# Reading a minibinder interface on an acyl carrier protein

A surface that mixes oily side chains with exposed polar groups poses a double problem. A binder must fit the nonpolar parts closely, yet compensate for the hydrogen bonds to water that any buried polar group gives up. The site considered here, on an acyl carrier protein from Streptomyces, was of this kind, with aromatic and aliphatic residues lying among hydroxyls, amides and charged groups.

Target sequence: MSDTRAAAEEIVAGSWERHTGMPPAADSNFFADGGTSVGMIRLVQDIGDGLGVALEFADVYAVETYAELCGLIGAQRAATDSPGRTSLRGSA

Starting minibinder, 87 residues: SVRAVERFIDNVSDAFFAGKMDDVLREIDKMDKVFKAIGSEKGRLLLRILRRQLKYLHDDVEDEELKELAAKFSLEYIKFHLKKILQ

Here is the predicted structure of the unmutated complex.
């Protein structure tokens, strides 16, 4: 699986469209575009399967727009890419 | 107020998981009048989303475990964004 930014965005946008019936724009809201909470659970699963990013639902419900979702995914990918750094809370 | 939103979500959650959909819809209508009075179209949209999602889950989702997870997500999502409007 590609982990380039463009391939990641295609996976996220594709899953969004599958579960809403509409391609996302930056300010799109998943539920206003016809998505369901079941669809959102599936979207999170698709992101995990396709990108290896395990999103927490507590972080996901704070997301309002597609752009914010992409930002959350990017932040989680960056955090995953830095486990070689000793950046854990309380590190000695 | 932010506390009113938290109480609203608790009341809707209790009613939904008790299977009392008339109570769910009544609670949503009461809160809709609040957001109408303050002129918040975004709040009213969020309440329409919540109504749609909970009715769908009650009527169309047979998997109780999935229904519970999806309902809890909807309730937390709407709570977060309604509170944000009132800040």

Nothing was measured in the laboratory: all structures and effects on binding were a model's predictions.

The binder faced the target with its third and fourth helices. Helix 3 ran past target Phe31 and the stretch from Gly35 to Ser37, and its Lys42 formed a salt bridge with target Glu64. Helix 4 also met target Ser37, and lay across a largely nonpolar surface that included target Phe31, Val38, Met40, Ile41, Phe57, Val60, Tyr61 and Ala62.

A script chose the edits. Each variant was made from, and compared with, the best design so far, called the template.

## Around target Tyr61 and the Gly35–Ser37 stretch

The first edit, Phe80→Arg, replaced a ring on binder helix 4 that rested against target Tyr61 and Ala62. The calculation disfavored it, and the starting design remained the template. Arginine still reached both residues, but the backbone hydrogen bond from binder Ala70 to target Ser37 was lost. A flexible, charged chain was probably a poorer cover for this patch than a flat ring.

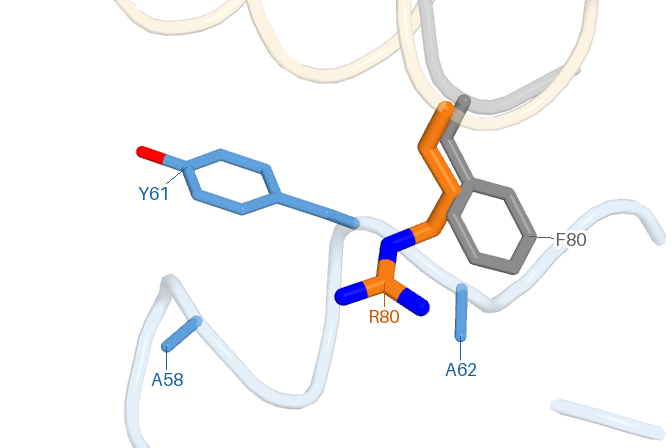
Binder Phe80→Arg near target Tyr61 and Ala62, with the old side chain in gray, the new one in orange and target residues in blue. Throughout, dashed lines are the polar contacts of just the one model drawn; only those that persist from model to model count as bonds in the text.

On binder helix 3, Gln53→Thr changed a residue that hydrogen-bonded to the backbone of target Gly35 and Ser37 and leaned on Thr36. By the model, this variant was far less likely to bind, and it was dropped. Threonine only grazed target Ser37, and binder Ser74 lost its hydrogen bond to that residue, although binder Arg52 gained one to the backbone of target Gly35. The short, branched side chain apparently could not place a polar group where the amide had worked.

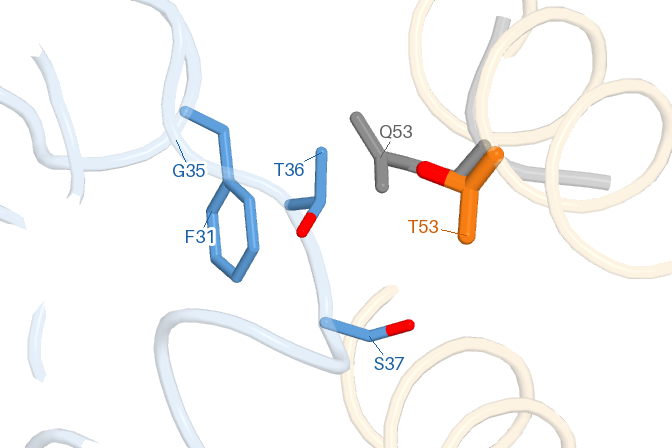
Binder Gln53→Thr beside target Gly35, Thr36 and Ser37.

Phe80→Glu put an acid in place of the binder ring that covered target Tyr61 and Ala62. It was strongly disfavored by the calculation, so phenylalanine stayed. Glutamate found no lasting partner, and new contacts elsewhere, binder Tyr56 with target Val38 and binder Leu69 with target Phe57, did not compensate. A carboxylate is costly to take out of water, and glutamate offers less hydrocarbon than arginine, which may explain the larger penalty.

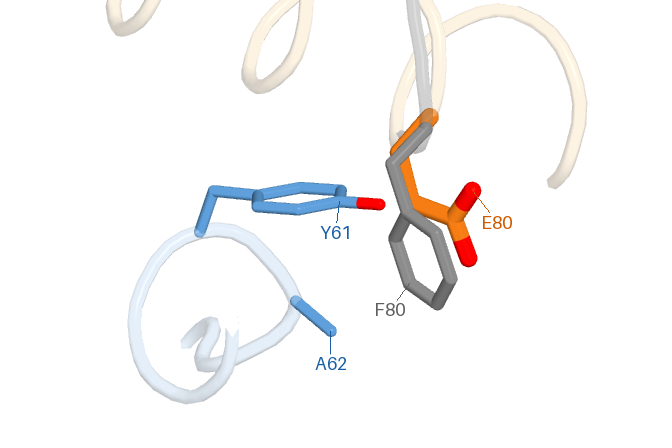
Binder Phe80→Glu with target Tyr61 and Ala62.

Binder Arg52 hydrogen-bonded to the backbone of target Phe31, and Arg52→Lys kept its charge while changing its end group. The calculation had no real preference, and the template was unchanged. Lysine made no persistent contact, and the bond from binder Gln53 to target Gly35 also disappeared. Neither bond seemed to contribute much, perhaps because water could serve as well.

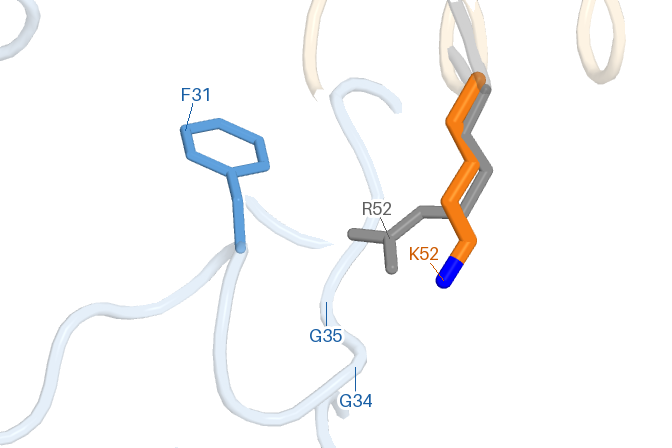
Binder Arg52→Lys near target Phe31, Gly34 and Gly35.

Glu76→Arg reversed the charge of a helix 4 residue lying against target Tyr61. The variant was about as likely to bind, by the model, and was not adopted. Arginine touched the same tyrosine, suggesting that this contact did not depend on the sign of the charge.

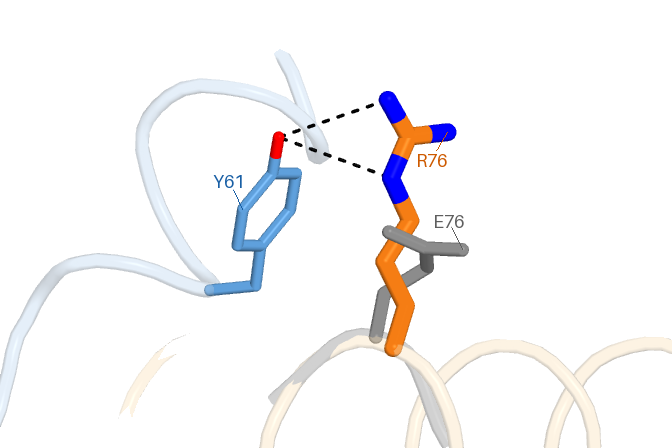
Binder Glu76→Arg next to target Tyr61.

## The middle of binder helix 4

Ser74→Met exchanged a binder hydroxyl, hydrogen-bonded to target Ser37, for a longer nonpolar chain. The calculation favored this variant, which became the template. Methionine lay against target Phe31 as well as Ser37. Elsewhere, binder Gln53 gained a further hydrogen bond to target Ser37 and binder Tyr56 met target Val38, while binder Ala70 lost its backbone bond to Ser37. Covering more of the Phe31 ring with an adaptable side chain plausibly outweighed the polar contacts given up.

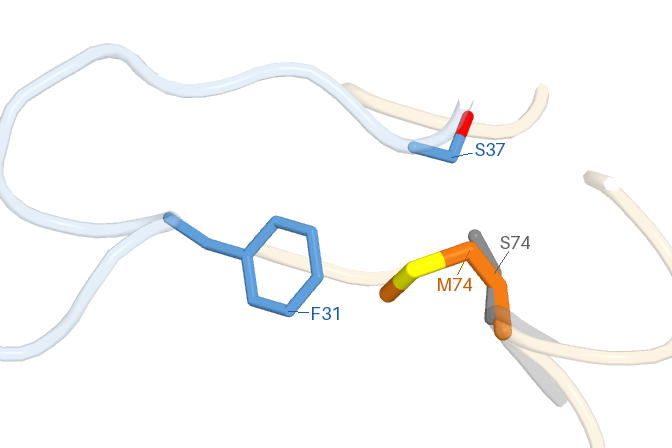
Binder Ser74→Met with target Phe31 and Ser37.

One helical turn away, Ala70→Leu enlarged a binder residue that sat against target Ser37. The model rated the result far less likely to bind, and alanine was retained. Leucine itself touched target Ser37, Val38 and Ile41, but binder Leu66, Leu69 and Glu76 lost their respective contacts with target Val38, Ile41 and Tyr61. The extra bulk probably acted as a wedge, gaining local contact while holding the rest of the helix away.

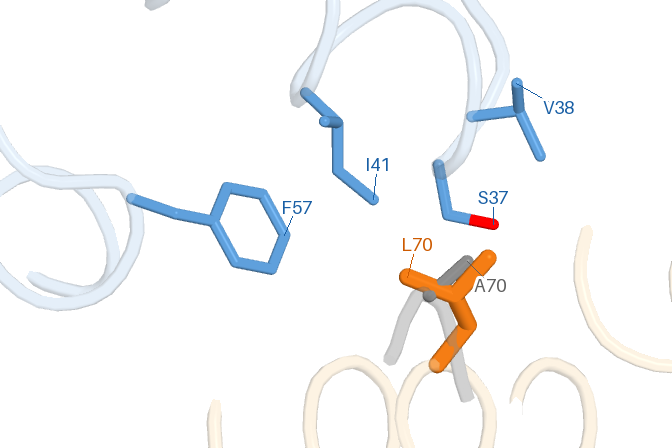
Binder Ala70→Leu among target Ser37, Val38, Ile41 and Phe57.

Binder Phe73 nestled among target Phe31, Met40, Phe57, Val60 and Tyr61, and Phe73→Ile made it smaller and branched. This edit was disfavored by the calculation and set aside. Isoleucine kept target Phe57 and picked up Ile41, but lost the ring's other partners. Hydrophobic character alone seemed insufficient without the reach and breadth to span the pocket.

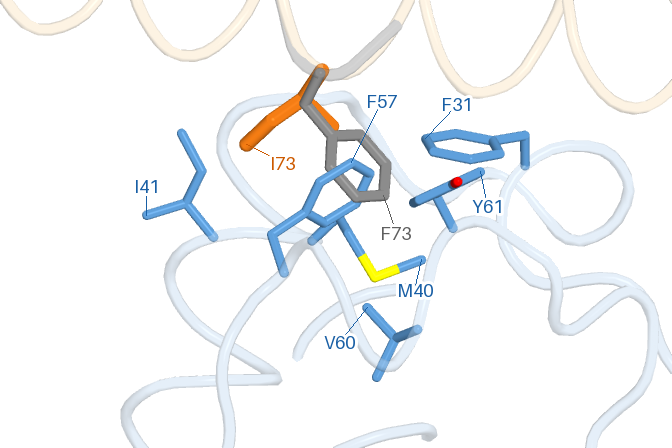
Binder Phe73→Ile amid target Phe31, Met40, Ile41, Phe57, Val60 and Tyr61.

## The Ser37 backbone and the Tyr61 flank of the target

Gln53→Asn shortened the binder's amide side chain by a methylene group. In the template, glutamine touched target Thr36 and hydrogen-bonded to the Gly35 and Ser37 backbone and to the Ser37 side chain. By the model, the variant was more likely to bind, and Asn53 joined Met74 in the template. Asparagine kept only the Thr36 contact and the bond to the Ser37 backbone. However, binder Ala70 regained its backbone bond to target Ser37 and its contact with Val38, while binder Tyr56 eased away from Val38. The shorter amide may have let helix 4 settle more snugly while preserving a backbone bond that threonine had not made.

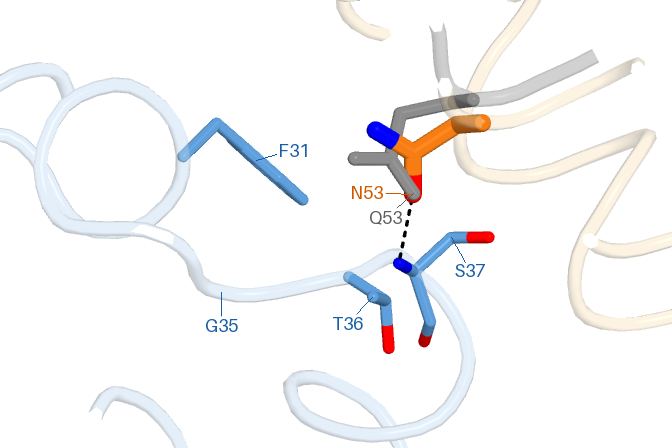
Binder Gln53→Asn beside target Gly35, Thr36 and Ser37.

Phe80→Tyr added a hydroxyl to the binder ring, whose steady partner in this template was target Ala62. The calculation was indifferent, so Phe80 remained. Tyrosine contacted both target Tyr61 and Ala62. Taken with the charged replacements, this suggested a preference for an uncharged ring, with or without a polar tip.

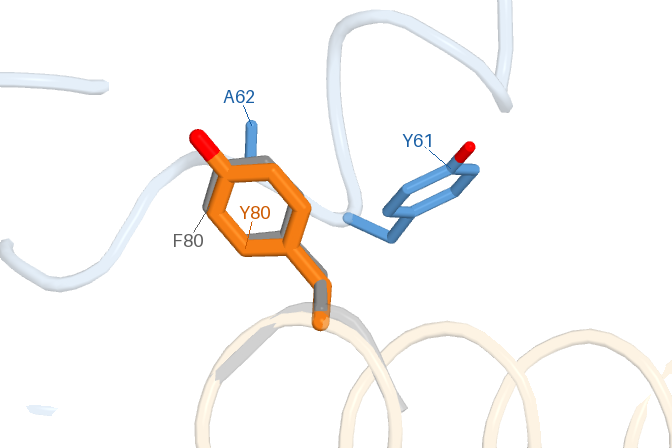
Binder Phe80→Tyr with target Tyr61 and Ala62.

With Glu76→Leu, the binder acid beside target Tyr61 became a hydrocarbon. The modelled likelihood of binding hardly moved, and the edit was not kept. Leucine met Tyr61 as glutamate and arginine had, so the carbon portion of any of these chains may have sufficed.

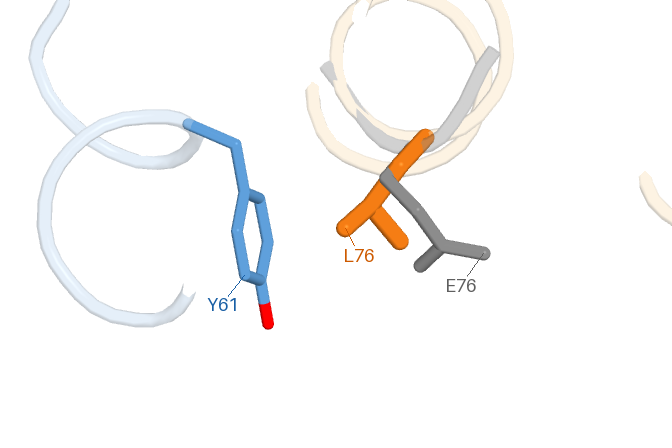
Binder Glu76→Leu next to target Tyr61.

## Along binder helix 3

Leu57→Tyr placed a phenol where the binder had only brushed target Ser37 and Val38. The calculation disfavored it heavily, and leucine stayed. Tyrosine pressed against target Thr36 and Val38 and hydrogen-bonded to the backbone of Ser37 and Val38 and to the Ser37 side chain. Binder Phe73 also gained contact with target Ser37. These gains did not explain the result. Crowding or the cost of burying polar groups might have contributed, but the safer lesson was that added contacts need not improve a prediction.

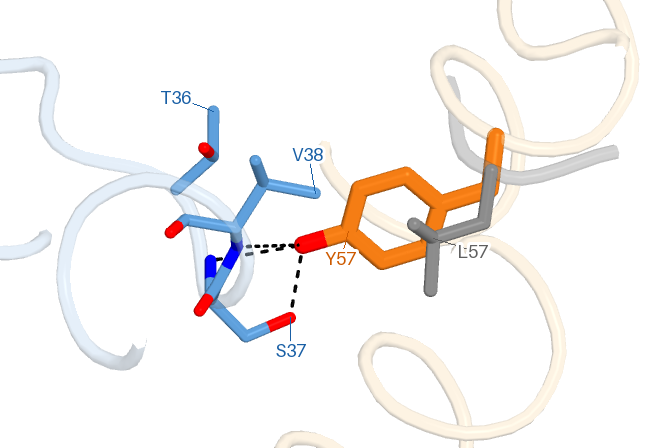
Binder Leu57→Tyr near target Thr36, Ser37 and Val38.

Next door, Tyr56→Ala removed a binder ring that by then only skimmed target Thr36 and Val38. The variant was neither favored nor disfavored by the calculation, and the template stood. Alanine had no stable contact with the target, which implied that the ring had been contributing little.

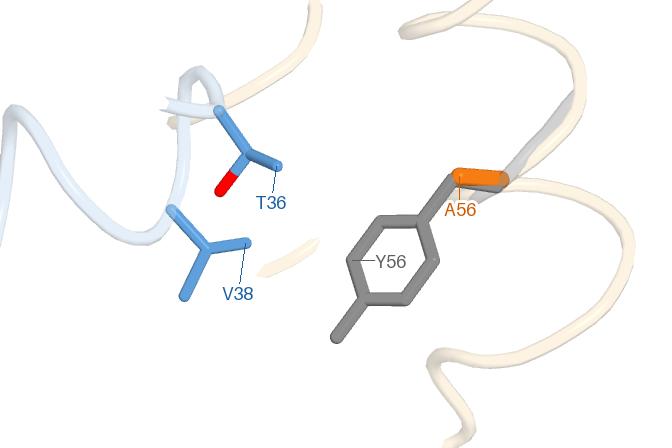
Binder Tyr56→Ala with target Thr36 and Val38.

Binder Ile49 rested on target Phe31, and Ile49→Thr made it smaller and more polar. By the model, binding was about equally likely, and isoleucine was left in place. Threonine still touched Phe31, perhaps because it shares isoleucine's branching and can present a methyl group to a ring.

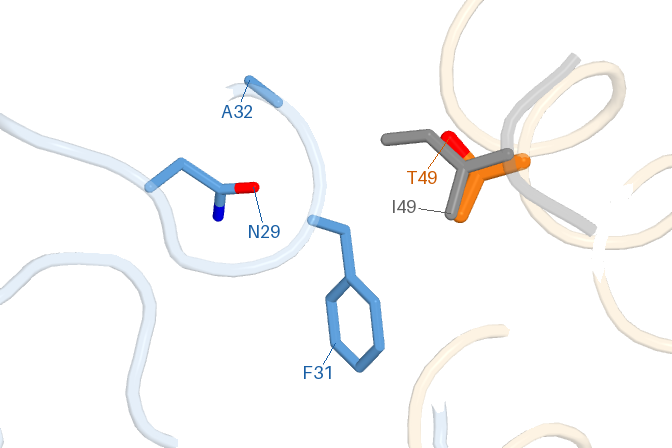
Binder Ile49→Thr near target Asn29, Phe31 and Ala32.

## The target's aromatic patch and its borders

Tyr77→Phe removed the hydroxyl from a binder residue that hydrogen-bonded to target Asn29 and lay against Phe31 and Tyr61. This variant was less likely to bind, by the model, and was discarded. The ring kept both aromatic partners, but the bond to Asn29 was gone. With no other contact changing, that hydrogen bond was the likely source of tyrosine's advantage.

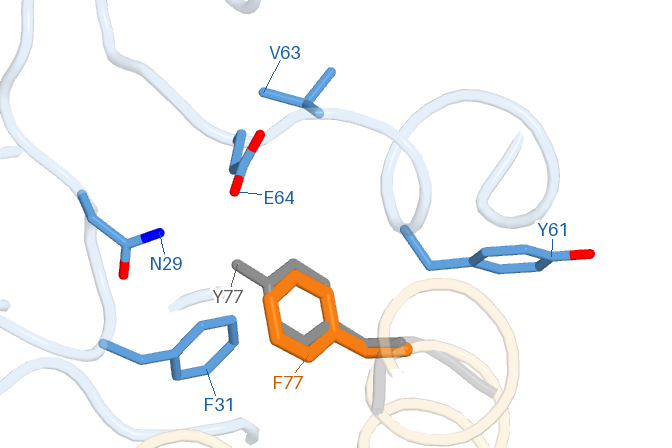
Binder Tyr77→Phe among target Asn29, Phe31 and Tyr61.

In a binder loop, Val61→Ile lengthened a side chain that had only glancing contact with target Val38. The calculation rated it level with the template, which kept valine. Isoleucine made fuller contact with Val38, but this small addition of nonpolar surface seemed too little to matter.

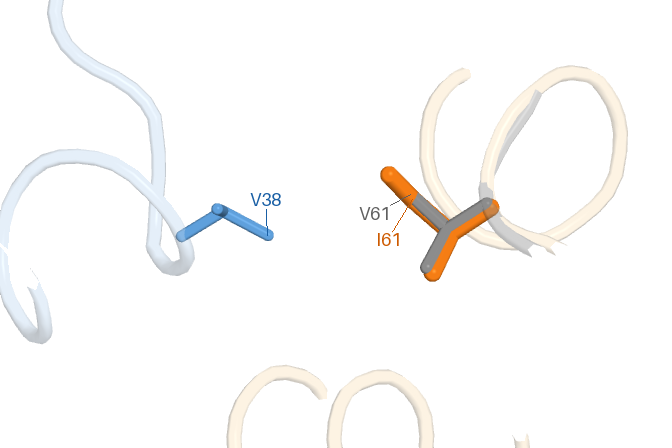
Binder Val61→Ile beside target Val38.

Phe73→Tyr put a hydroxyl on the binder ring surrounded by target Phe31, Met40, Phe57, Val60 and Tyr61. Predicted binding was essentially unchanged, and the edit was not carried forward. Tyrosine preserved all of those contacts. Set against isoleucine, it supported the inference that the ring's size and shape mattered most here.

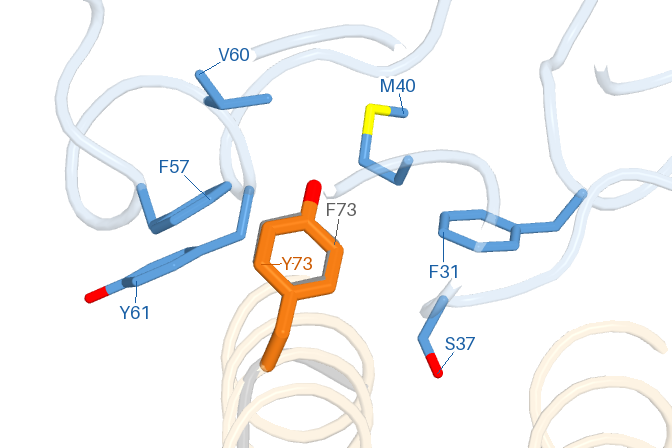
Binder Phe73→Tyr amid target Phe31, Met40, Phe57, Val60 and Tyr61.

Leu69→Phe introduced a ring where binder helix 4 touched target Ile41. The model found the variant about as likely to bind as the template, and leucine was retained. Phenylalanine reached target Phe57 as well as Ile41, while binder Ala70 lost touch with target Val38. The gain and the loss may have cancelled.

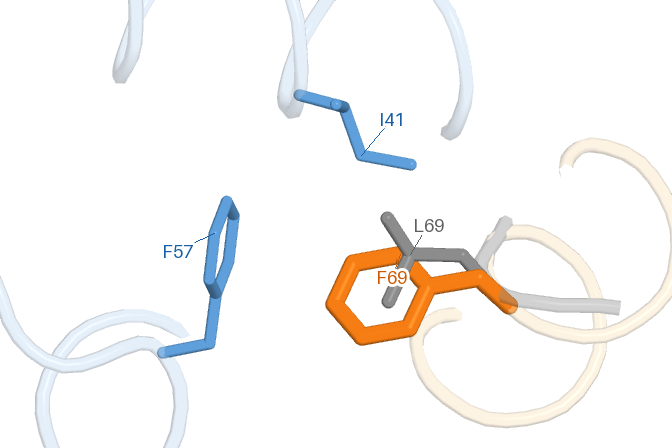
Binder Leu69→Phe with target Ile41 and Phe57.

## The interface as a whole

The best design overall carried Gln53→Asn/Ser74→Met and was, by the model, far more likely to bind than the starting design. Its interface was predicted with confidence.

Final sequence: SVRAVERFIDNVSDAFFAGKMDDVLREIDKMDKVFKAIGSEKGRLLLRILRRNLKYLHDDVEDEELKELAAKFMLEYIKFHLKKILQ

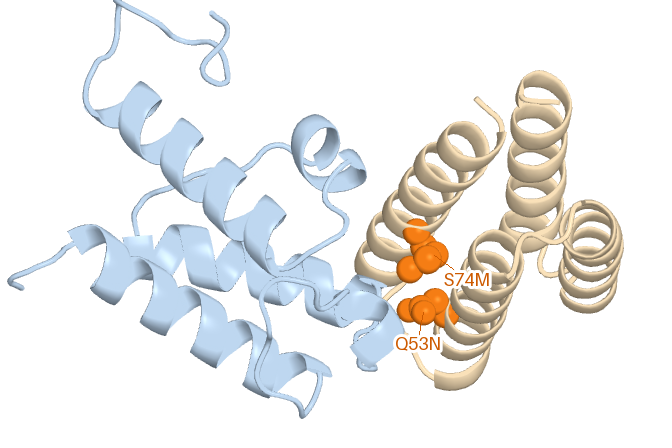
The whole final complex, with the target in pale blue, the binder in pale orange and the side chains from Gln53→Asn/Ser74→Met as orange spheres.

The predictions favored a binder that covered the target's nonpolar surface with well-fitted side chains from helix 4. Binder position 73 called for an aromatic ring, Phe or Tyr, in the pocket around target Met40 and Phe57, and position 80 for a similar ring by target Ala62. Methionine was preferred to serine at position 74, where it reached target Phe31, and position 77 did best with a tyrosine bonding to target Asn29. Around target Ser37, the calculation favored compact residues: asparagine at binder position 53 to engage the backbone, and alanine at 70, apparently to allow a close approach.

Binder positions 49, 52, 56, 61, 69 and 76 tolerated the replacements tried, while the contacts of Lys42, Leu66 and His81 were present in the final design but never tested by an edit. What the predictions advised against in the binder was charge at 80, isoleucine in place of the ring at 73, loss of the hydroxyl at 77, threonine at 53, and added bulk at 57 or 70, facing target Ser37 and Val38.